Fitting a nanobody to a Tilletia stress-response protein

How does a binder grip a helical surface where opposite charges sit beside hydrophobic side chains? Charges need polar partners to replace the water they lose, while hydrocarbon needs a matching shape. This is the problem posed by our target, a stress-response A/B barrel domain-containing protein from Tilletia. All structures and binding outcomes here are predictions, and experiments might show otherwise.

The target sequence is: MVFIHVVLVKVKPEVASSKLDEFIAHVDSLKSLDVVKEKCTAVGHGPPVIADRAQGFDYGLYTHFNSRADYEVYRDDPAHRDFVRTILAPNTDSVLAYDFDNP

The starting nanobody is: AVQLQASGGGFVQPGGSLRLSCAASGFTSPIIVDGWFRQAPGKEREFVSYISSSFGLTYYADSVKGRFTISRDNSKNTVYLQMNSLRAEDTATYYCAKYDASGESDSLDEPDYWGQGTQVTVSS

In silico complex, binder last:
């Protein structure tokens, strides 16, 4: 059983035009968090391959977990909460989270 | 009990400098972000700066970029705001703010705790 957490964002225009590499580097720093190393079985991020089908979302992030419980530890971890408040929220106009189980 | 104590305000001439500090105690959950806001008479409270605990990232309002510097001394559990090149428009009550790991909001506009304000007055 794998729990899949997918986050799609619409990056703010000023970030996309002049700060995109910086934003991507900060998103990538999620991989260095202890909670991610301990609880995630996979982590990745990137822009849409087929932008026309992405409904205006222009960056994505995924984290995989062995269980819903491991995801909940990650969700509530202080470093992950810091990431959401200081990296995602200030740089994005919209966030879509889509979670599912993968037996 | 959570206690936030801001200090360092005062009267200063344009072009001058002040250093604000915010000491904190009584938290039962980790603090993940520290921030500063300000409110001038008759205006809404506005964002000034944030500092991230886990990533070391700093954010500044456009109106203060290059003049203000936020920093944190973890050994003293204290956050600072160094304000240089002060202008009359910087006159306001300055509030420190903290965001803890168990807070209900993910927004930086909604701190979990506010300190008492400290007055900064810049004479035009």
């Amino acid at each position: 059983m794998v729990f899949i957490h997918v986050v799609l964002v619409k990056v703010k225009p000023e970030v996309a035009s002049s700060k995109l590499d910086e934003f991507i580097a900060h998103v990538d720093s999620l991989k260095s968090l202890d909670v991610v190393k301990e609880k995630c079985t996979a982590v990745g991020h990137g822009p849409p391959v087929i932008a026309d089908r992405a409904q205006g979302f222009d960056y994505g992030l995924y984290t995989h977990f062995n269980s819903r419980a491991d995801y909940e530890v990650y969700r509530d971890d202080p470093a992950h909460r810091d990431f959401v408040r200081t990296i995602l929220a200030p740089n994005t106009d919209s966030v879509l989270a889509y979670d599912f189980d993968n037996p | 009990a959570v206690q936030l104590q801001a200090s360092g305000g005062g009267f200063v001439q344009p072009g001058g400098s002040l250093r604000l500090s915010c000491a904190a105690s009584g938290f039962t959950s980790p603090i993940i972000v520290d921030g500063w806001f300000r409110q001038a008479p008759g205006k809404e409270r506005e964002f000034v700066s944030y500092i991230s605990s886990s990533f070391g990232l700093t954010y500044y309002a456009d109106s203060v970029k290059g003049r203000f510097t936020i920093s944190r001394d973890n050994s003293k559990n204290t956050v600072y705001l160094q304000m240089n090149s002060l202008r009359a428009e910087d006159t306001a009550t300055y509030y420190c703010a903290k965001y803890d790991a168990s807070g209900e909001s993910d927004s930086l506009d909604e701190p979990d705790y506010w300190g008492q304000g400290t007055q900064v007055t810049v004479s035009s």

Numbering runs sequentially along each chain, without an antibody scheme. In the starting model, the binder's CDR2 loop hydrogen-bonds to target Asp82 and covers a hydrophobic patch around target Ile87. CDR3 engages target Arg81 and Arg85, while CDR1 rests along the same helix. Each mutant is compared with the baseline, meaning the best design so far.

Carrying Ser52 to Leu, the binder is predicted to bind far worse than the baseline. This CDR2 serine hydrogen-bonds to target Asp82 and lies against target Thr86, whereas the mutant cannot be placed reliably. Leucine adds bulk and removes the hydroxyl, and either could be responsible.

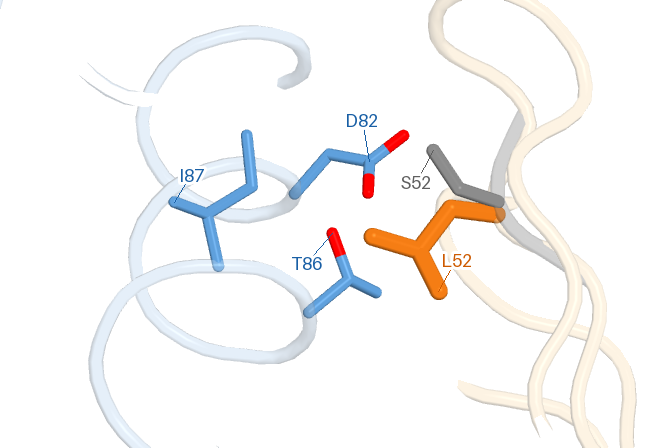
Ser52 to Leu is overlaid on the earlier pose, with the old side chain gray, the new one orange, and target Asp82, Thr86 and Ile87 blue. Throughout, dashed lines are the polar contacts of just the one model drawn; the text follows the consensus of the predictions, so the two can differ.

If Ser52 to Thr goes ahead, the baseline is expected to remain much the better binder. Threonine keeps a hydroxyl to offer target Asp82, yet no dependable bound arrangement emerges. Together with leucine, this suggests a space too tight for even an extra methyl group.

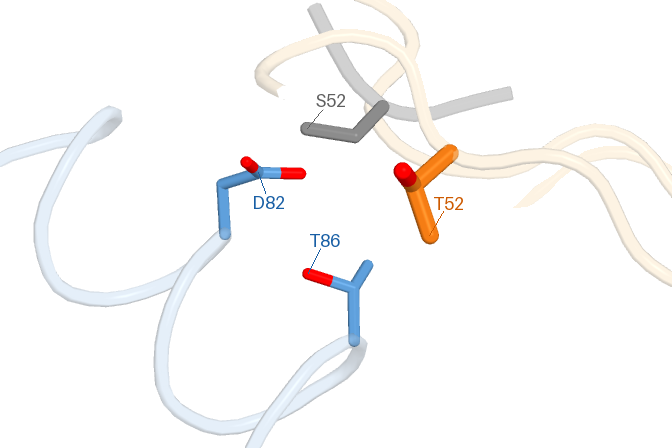
Ser52 to Thr appears with target Asp82 and Thr86.

Following Val33 to Tyr and Leu108 to Thr, predicted binding falls far below the baseline. Val33 in CDR1 touches target Thr86, and Leu108 in CDR3 leans on target Arg85. One side chain grows while the other turns smaller and more polar, but the mutant's placement is uncertain and the effects cannot be separated.

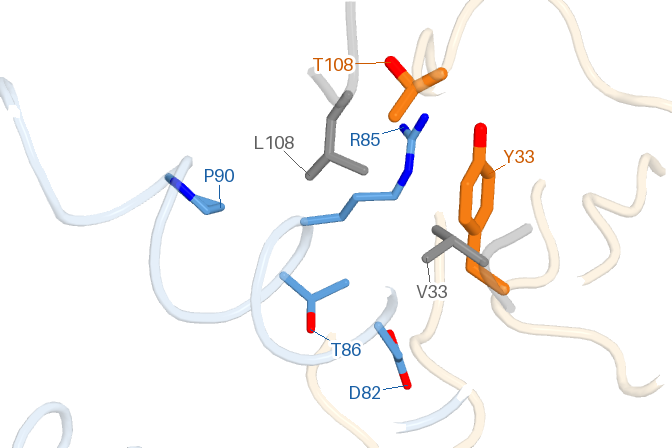
Val33 to Tyr and Leu108 to Thr appear with target Asp82, Arg85, Thr86 and Pro90.

Ser105 to Leu in CDR3 is expected to lower affinity. Serine's backbone hydrogen bonds to target Arg81 and Arg85 give way to packing against Arg81 and Val84. Binder Glu104 gains a backbone bond to target Arg85, but binder Asp106 loses its hold on target Arg81 and Val84, and binder Val33 leaves target Thr86. The new contacts apparently fail to repay this wider disturbance.

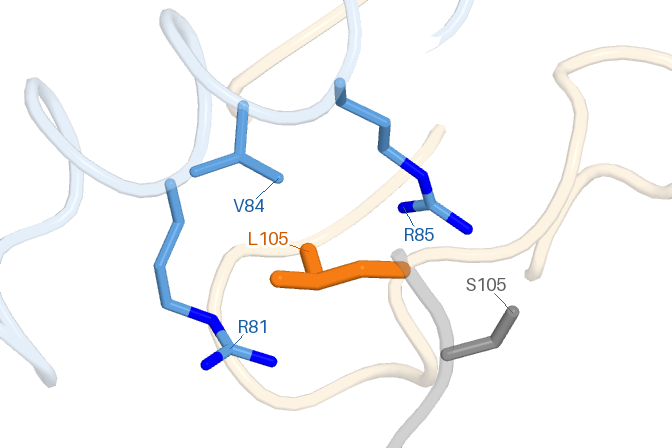
Ser105 to Leu is shown with target Arg81, Val84 and Arg85.

Consider Tyr99 to Lys, which greatly worsens modelled binding. The CDR3 tyrosine lies against target Arg85, and the mutant finds no convincing fit. Aromatic rings suit arginine's flat charged group, whereas lysine plausibly brings repulsion.

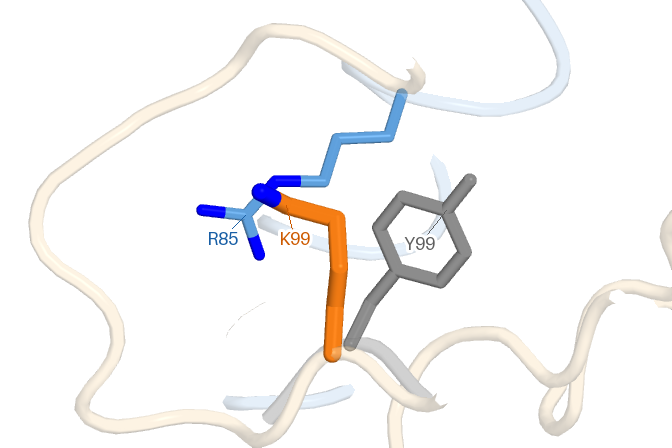
Tyr99 to Lys is shown with target Arg85.

With Ser29 to Asp and Ala101 to Gly, the binder is severely impaired in predicted binding. Binder Ser29 in CDR1 has no consistent contact, while Ala101 in CDR3 touches target Pro78 and bonds through its backbone to target Arg81. The mutant's position is unresolved. Glycine may loosen the loop, though the added charge could also matter.

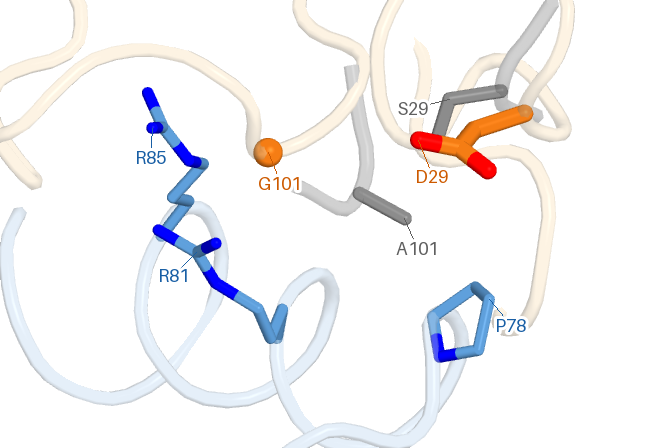
Binder swaps Ser29 to Asp and Ala101 to Gly appear with target Pro78, Arg81 and Arg85.

If Ser52 to Arg and Leu108 to Glu go ahead, the baseline is predicted to bind far better than the mutant. The new charges look complementary to the old residues' partners, target Asp82 and Arg85 respectively, yet no reliable complex results. Crowding at binder position 52 would fit the earlier swaps there, although glutamate may contribute.

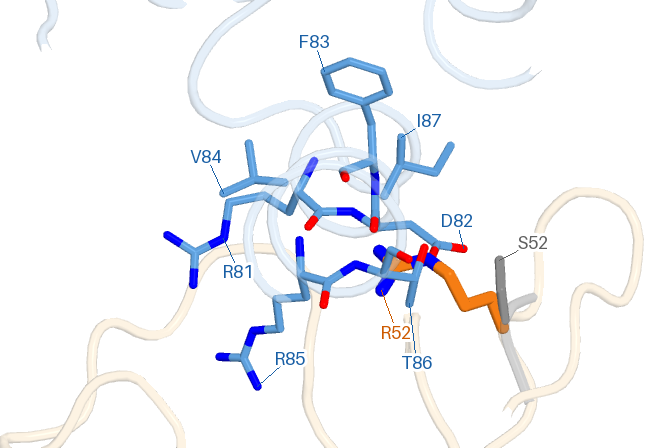
Ser52 to Arg is overlaid on the earlier pose, with target Arg81 through Ile87.

Following Ser54 to Thr and Asp106 to Asn, the target is predicted to be bound better than by the baseline. Thr54 in CDR2 preserves serine's packing against target Ala79 and Asp82, along with its backbone and side-chain hydrogen bonds to Asp82. Asn106 in CDR3 exchanges a salt bridge with target Arg81 for a hydrogen bond and still touches target Val84. These contacts do not explain the gain, and neither swap can claim it alone. Both enter the new baseline.

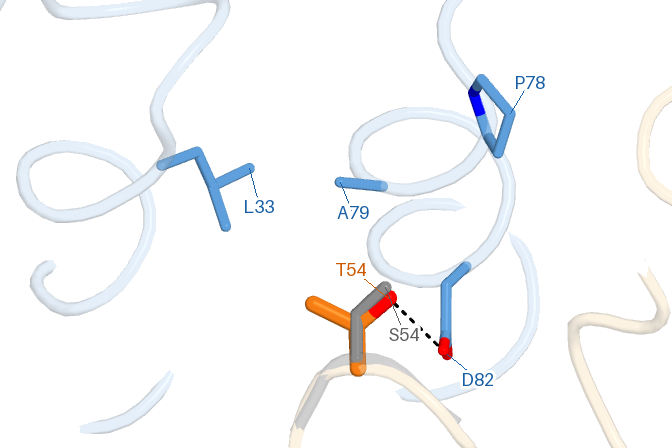
Ser54 to Thr appears with target Leu33, Pro78, Ala79 and Asp82.

Phe55 to Met with Asn106 to Arg is expected to lower affinity sharply. Phe55 in CDR2 spans target Ser29, Leu33, Asp82, Phe83 and Ile87, while the mutant has no trustworthy placement. Flexible methionine may cover that patch poorly, and arginine may repel target Arg81, the asparagine's partner.

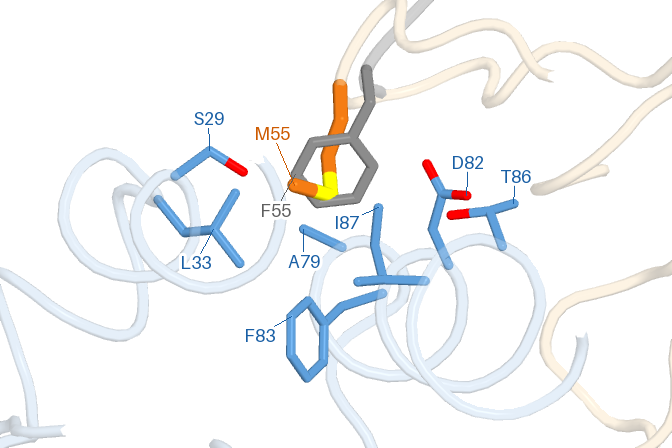
Phe55 to Met appears with target Ser29, Leu33, Ala79, Asp82, Phe83, Thr86 and Ile87.

Consider Ile32 to His, which makes computed binding much worse. In the baseline, this CDR1 isoleucine nestles against target Pro78, Arg81, Asp82 and Arg85; histidine's contacts cannot be assigned. Charged side chains have hydrocarbon stems, which probably suit isoleucine better than a polar ring.

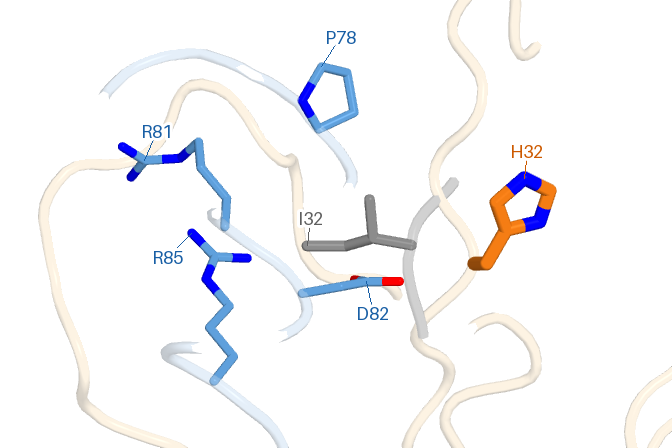
Ile32 to His is shown with target Pro78, Arg81, Asp82 and Arg85.

Carrying Val33 to Tyr and Phe55 to Leu, the binder is predicted to be far weaker than the baseline. It settles into no clear pose. Leucine offers the target's hydrophobic patch less surface than phenylalanine, but Tyr33 also features in an earlier unfavorable pair, so either swap may be costly.

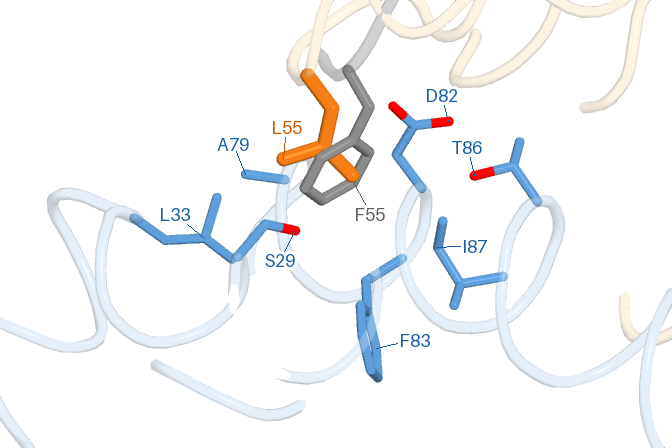
Phe55 to Leu appears with target Ser29, Leu33, Ala79, Asp82, Phe83, Thr86 and Ile87.

If Ser53 to Val goes ahead, the baseline is expected to be outperformed as a binder. Both residues make the same backbone hydrogen bond to target Asp82, so the contacts leave the improvement unexplained. Branched valine might steady CDR2 in a useful shape. Val53 joins Thr54 and Asn106 in the baseline.

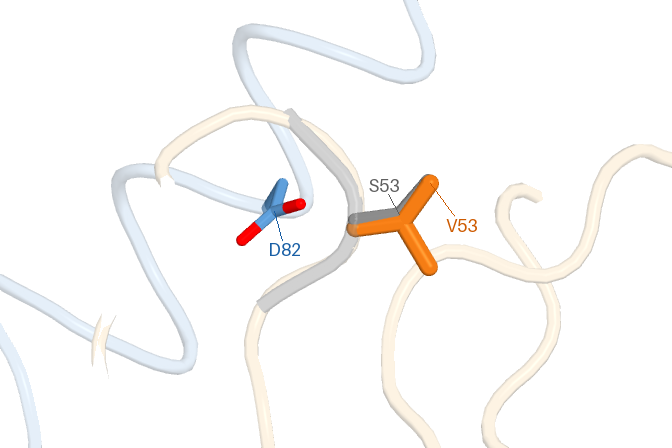
Ser53 to Val is shown with target Asp82.

Following Ile32 to Trp and Ala101 to Met, modelled binding is far poorer than the baseline's. Both original residues contact target Pro78 and Arg81, and the mutant cannot be positioned with confidence. Enlarging both plausibly overfills this part of the interface, though either might suffice.

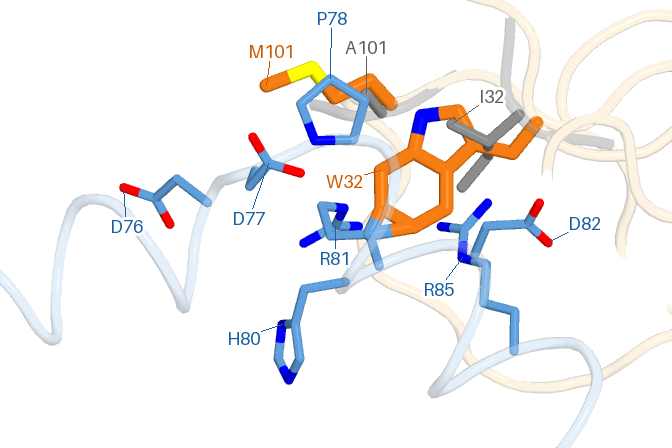
Ile32 to Trp and Ala101 to Met appear with target Asp76, Asp77, Pro78, His80, Arg81, Asp82 and Arg85.

Phe55 to Ile in the binder is expected to reduce affinity greatly. Isoleucine still touches target Asp82, Phe83 and Ile87, and adds a backbone hydrogen bond to Asp82, but no longer reaches target Ser29 and Leu33. Because this swap comes alone, it suggests that the ring's reach matters beyond its hydrophobicity.

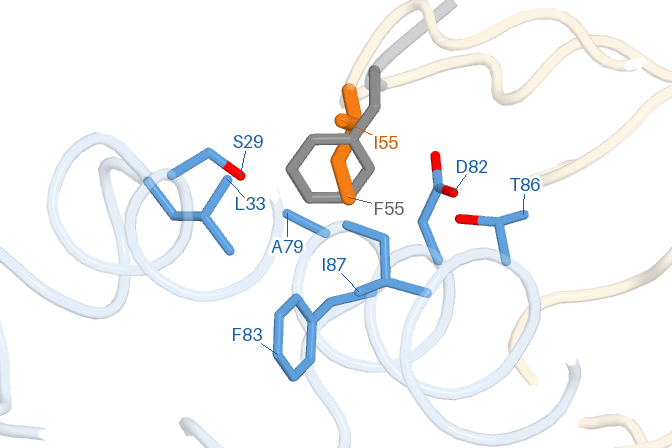
Phe55 to Ile appears with target Ser29, Leu33, Ala79, Asp82, Phe83, Thr86 and Ile87.

Consider Leu57 to Ile, which leaves predicted binding about the same. Either isomer in this CDR2 position rests against target His26 and Ile87, so the spot seems tolerant of different branching. The baseline keeps leucine.

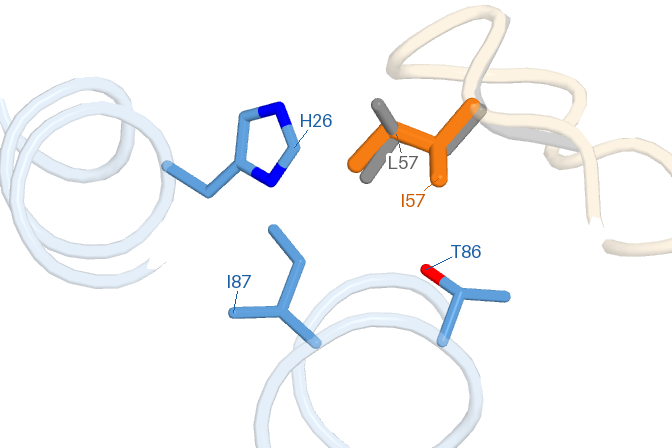
Leu57 to Ile is shown with target His26, Thr86 and Ile87.

With Phe55 to Asp and Glu110 to Trp, the binder suffers a large loss in predicted binding. Glu110 in CDR3 only grazes target Arg85, and the mutant's contacts are uncertain. Replacing Phe55 with a short, charged group beside target Leu33, Phe83 and Ile87 is probably expensive, although tryptophan's share is unknown.

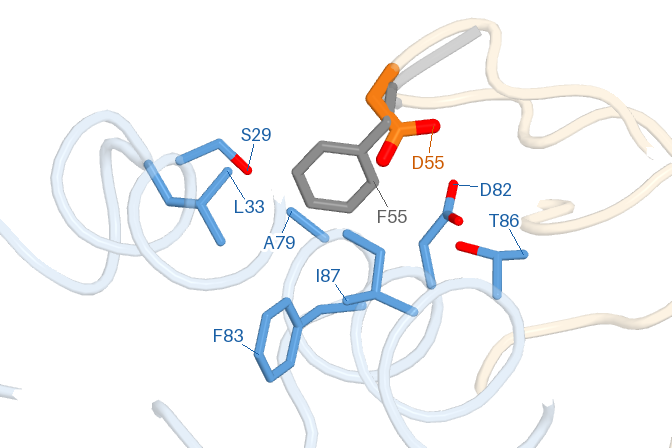
Phe55 to Asp is overlaid on the earlier pose, with target Ser29, Leu33, Ala79, Asp82, Phe83, Thr86 and Ile87.

If Ser107 to Lys goes ahead, the baseline is predicted to stay the better binder. The CDR3 serine merely brushes target Arg85, whereas Lys107 and binder Glu110 both form backbone hydrogen bonds to it. However, binder Asn106 loses its bond to target Arg81, and binder Leu108 comes away from Arg85. The neighbors' losses seem to outweigh the gains.

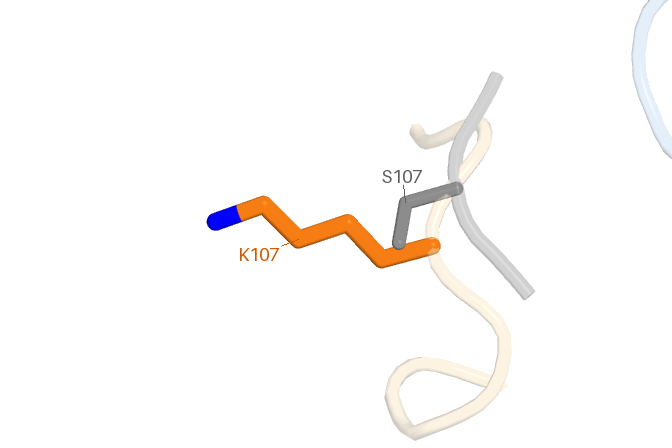
Ser107 to Lys is shown with no target residue near enough to draw.

Following Thr54 to Ala and Phe55 to Leu, the target is expected to be bound far more weakly. Alanine lacks the hydroxyl that bonds to target Asp82, and leucine lacks the ring that spans the hydrophobic patch. No credible pose emerges, and either loss could explain it.

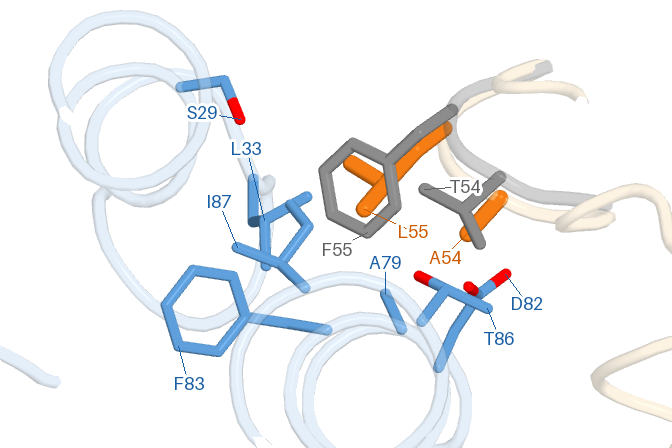
Thr54 to Ala and Phe55 to Leu appear with target Ser29, Leu33, Ala79, Asp82, Phe83, Thr86 and Ile87.

Tyr50 to Phe with Phe55 to Asn is expected to lower affinity steeply. Tyr50 in CDR2 has only a glancing contact with target Pro90, and the mutant's placement is unclear. Small, polar asparagine seems ill suited to the patch that Phe55 covers, though the pairing prevents firm attribution.

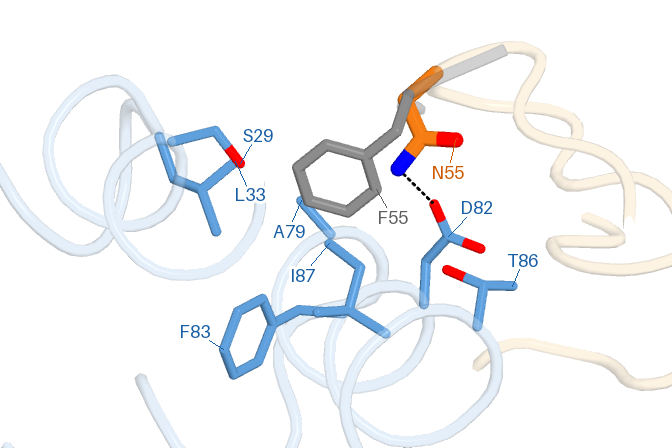
Phe55 to Asn appears with target Ser29, Leu33, Ala79, Asp82, Phe83, Thr86 and Ile87.

The best design overall carries Ser53 to Val, Ser54 to Thr and Asp106 to Asn. It is predicted to bind far better than the starting nanobody, and its interface is modelled with moderate confidence.

Its sequence is: AVQLQASGGGFVQPGGSLRLSCAASGFTSPIIVDGWFRQAPGKEREFVSYISVTFGLTYYADSVKGRFTISRDNSKNTVYLQMNSLRAEDTATYYCAKYDASGESNSLDEPDYWGQGTQVTVSS

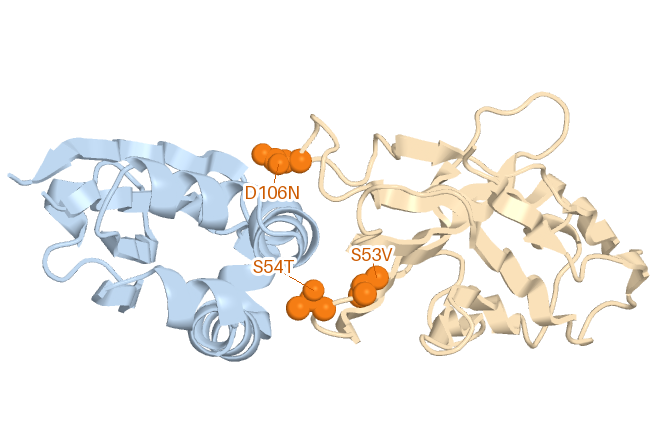
The whole final complex shows the target in pale blue and the binder in pale orange, with side chains that differ from the start as orange spheres.

What does this target want from a binder? Around target Asp82, the predictions favor a compact set of hydrogen bonds from CDR2: a small serine at 52, the backbone of a valine at 53, and both backbone and hydroxyl at 54. Beside these, they favor phenylalanine at binder position 55, reaching across to target Ser29 and Leu33, and either leucine or isoleucine at binder position 57.

Around target Arg81 and Arg85, the favored binder offers aliphatic Ile32, aromatic Tyr99 and backbone hydrogen bonds from CDR3, plus a salt bridge from Asp112 that remains untested. Neutral Asn106 serves well, at least alongside Thr54. The predictions argue against enlarging binder Ser52, replacing Phe55, placing histidine at 32 or lysine at 99, and making CDR3 swaps that win a local contact while pulling neighboring residues off the target.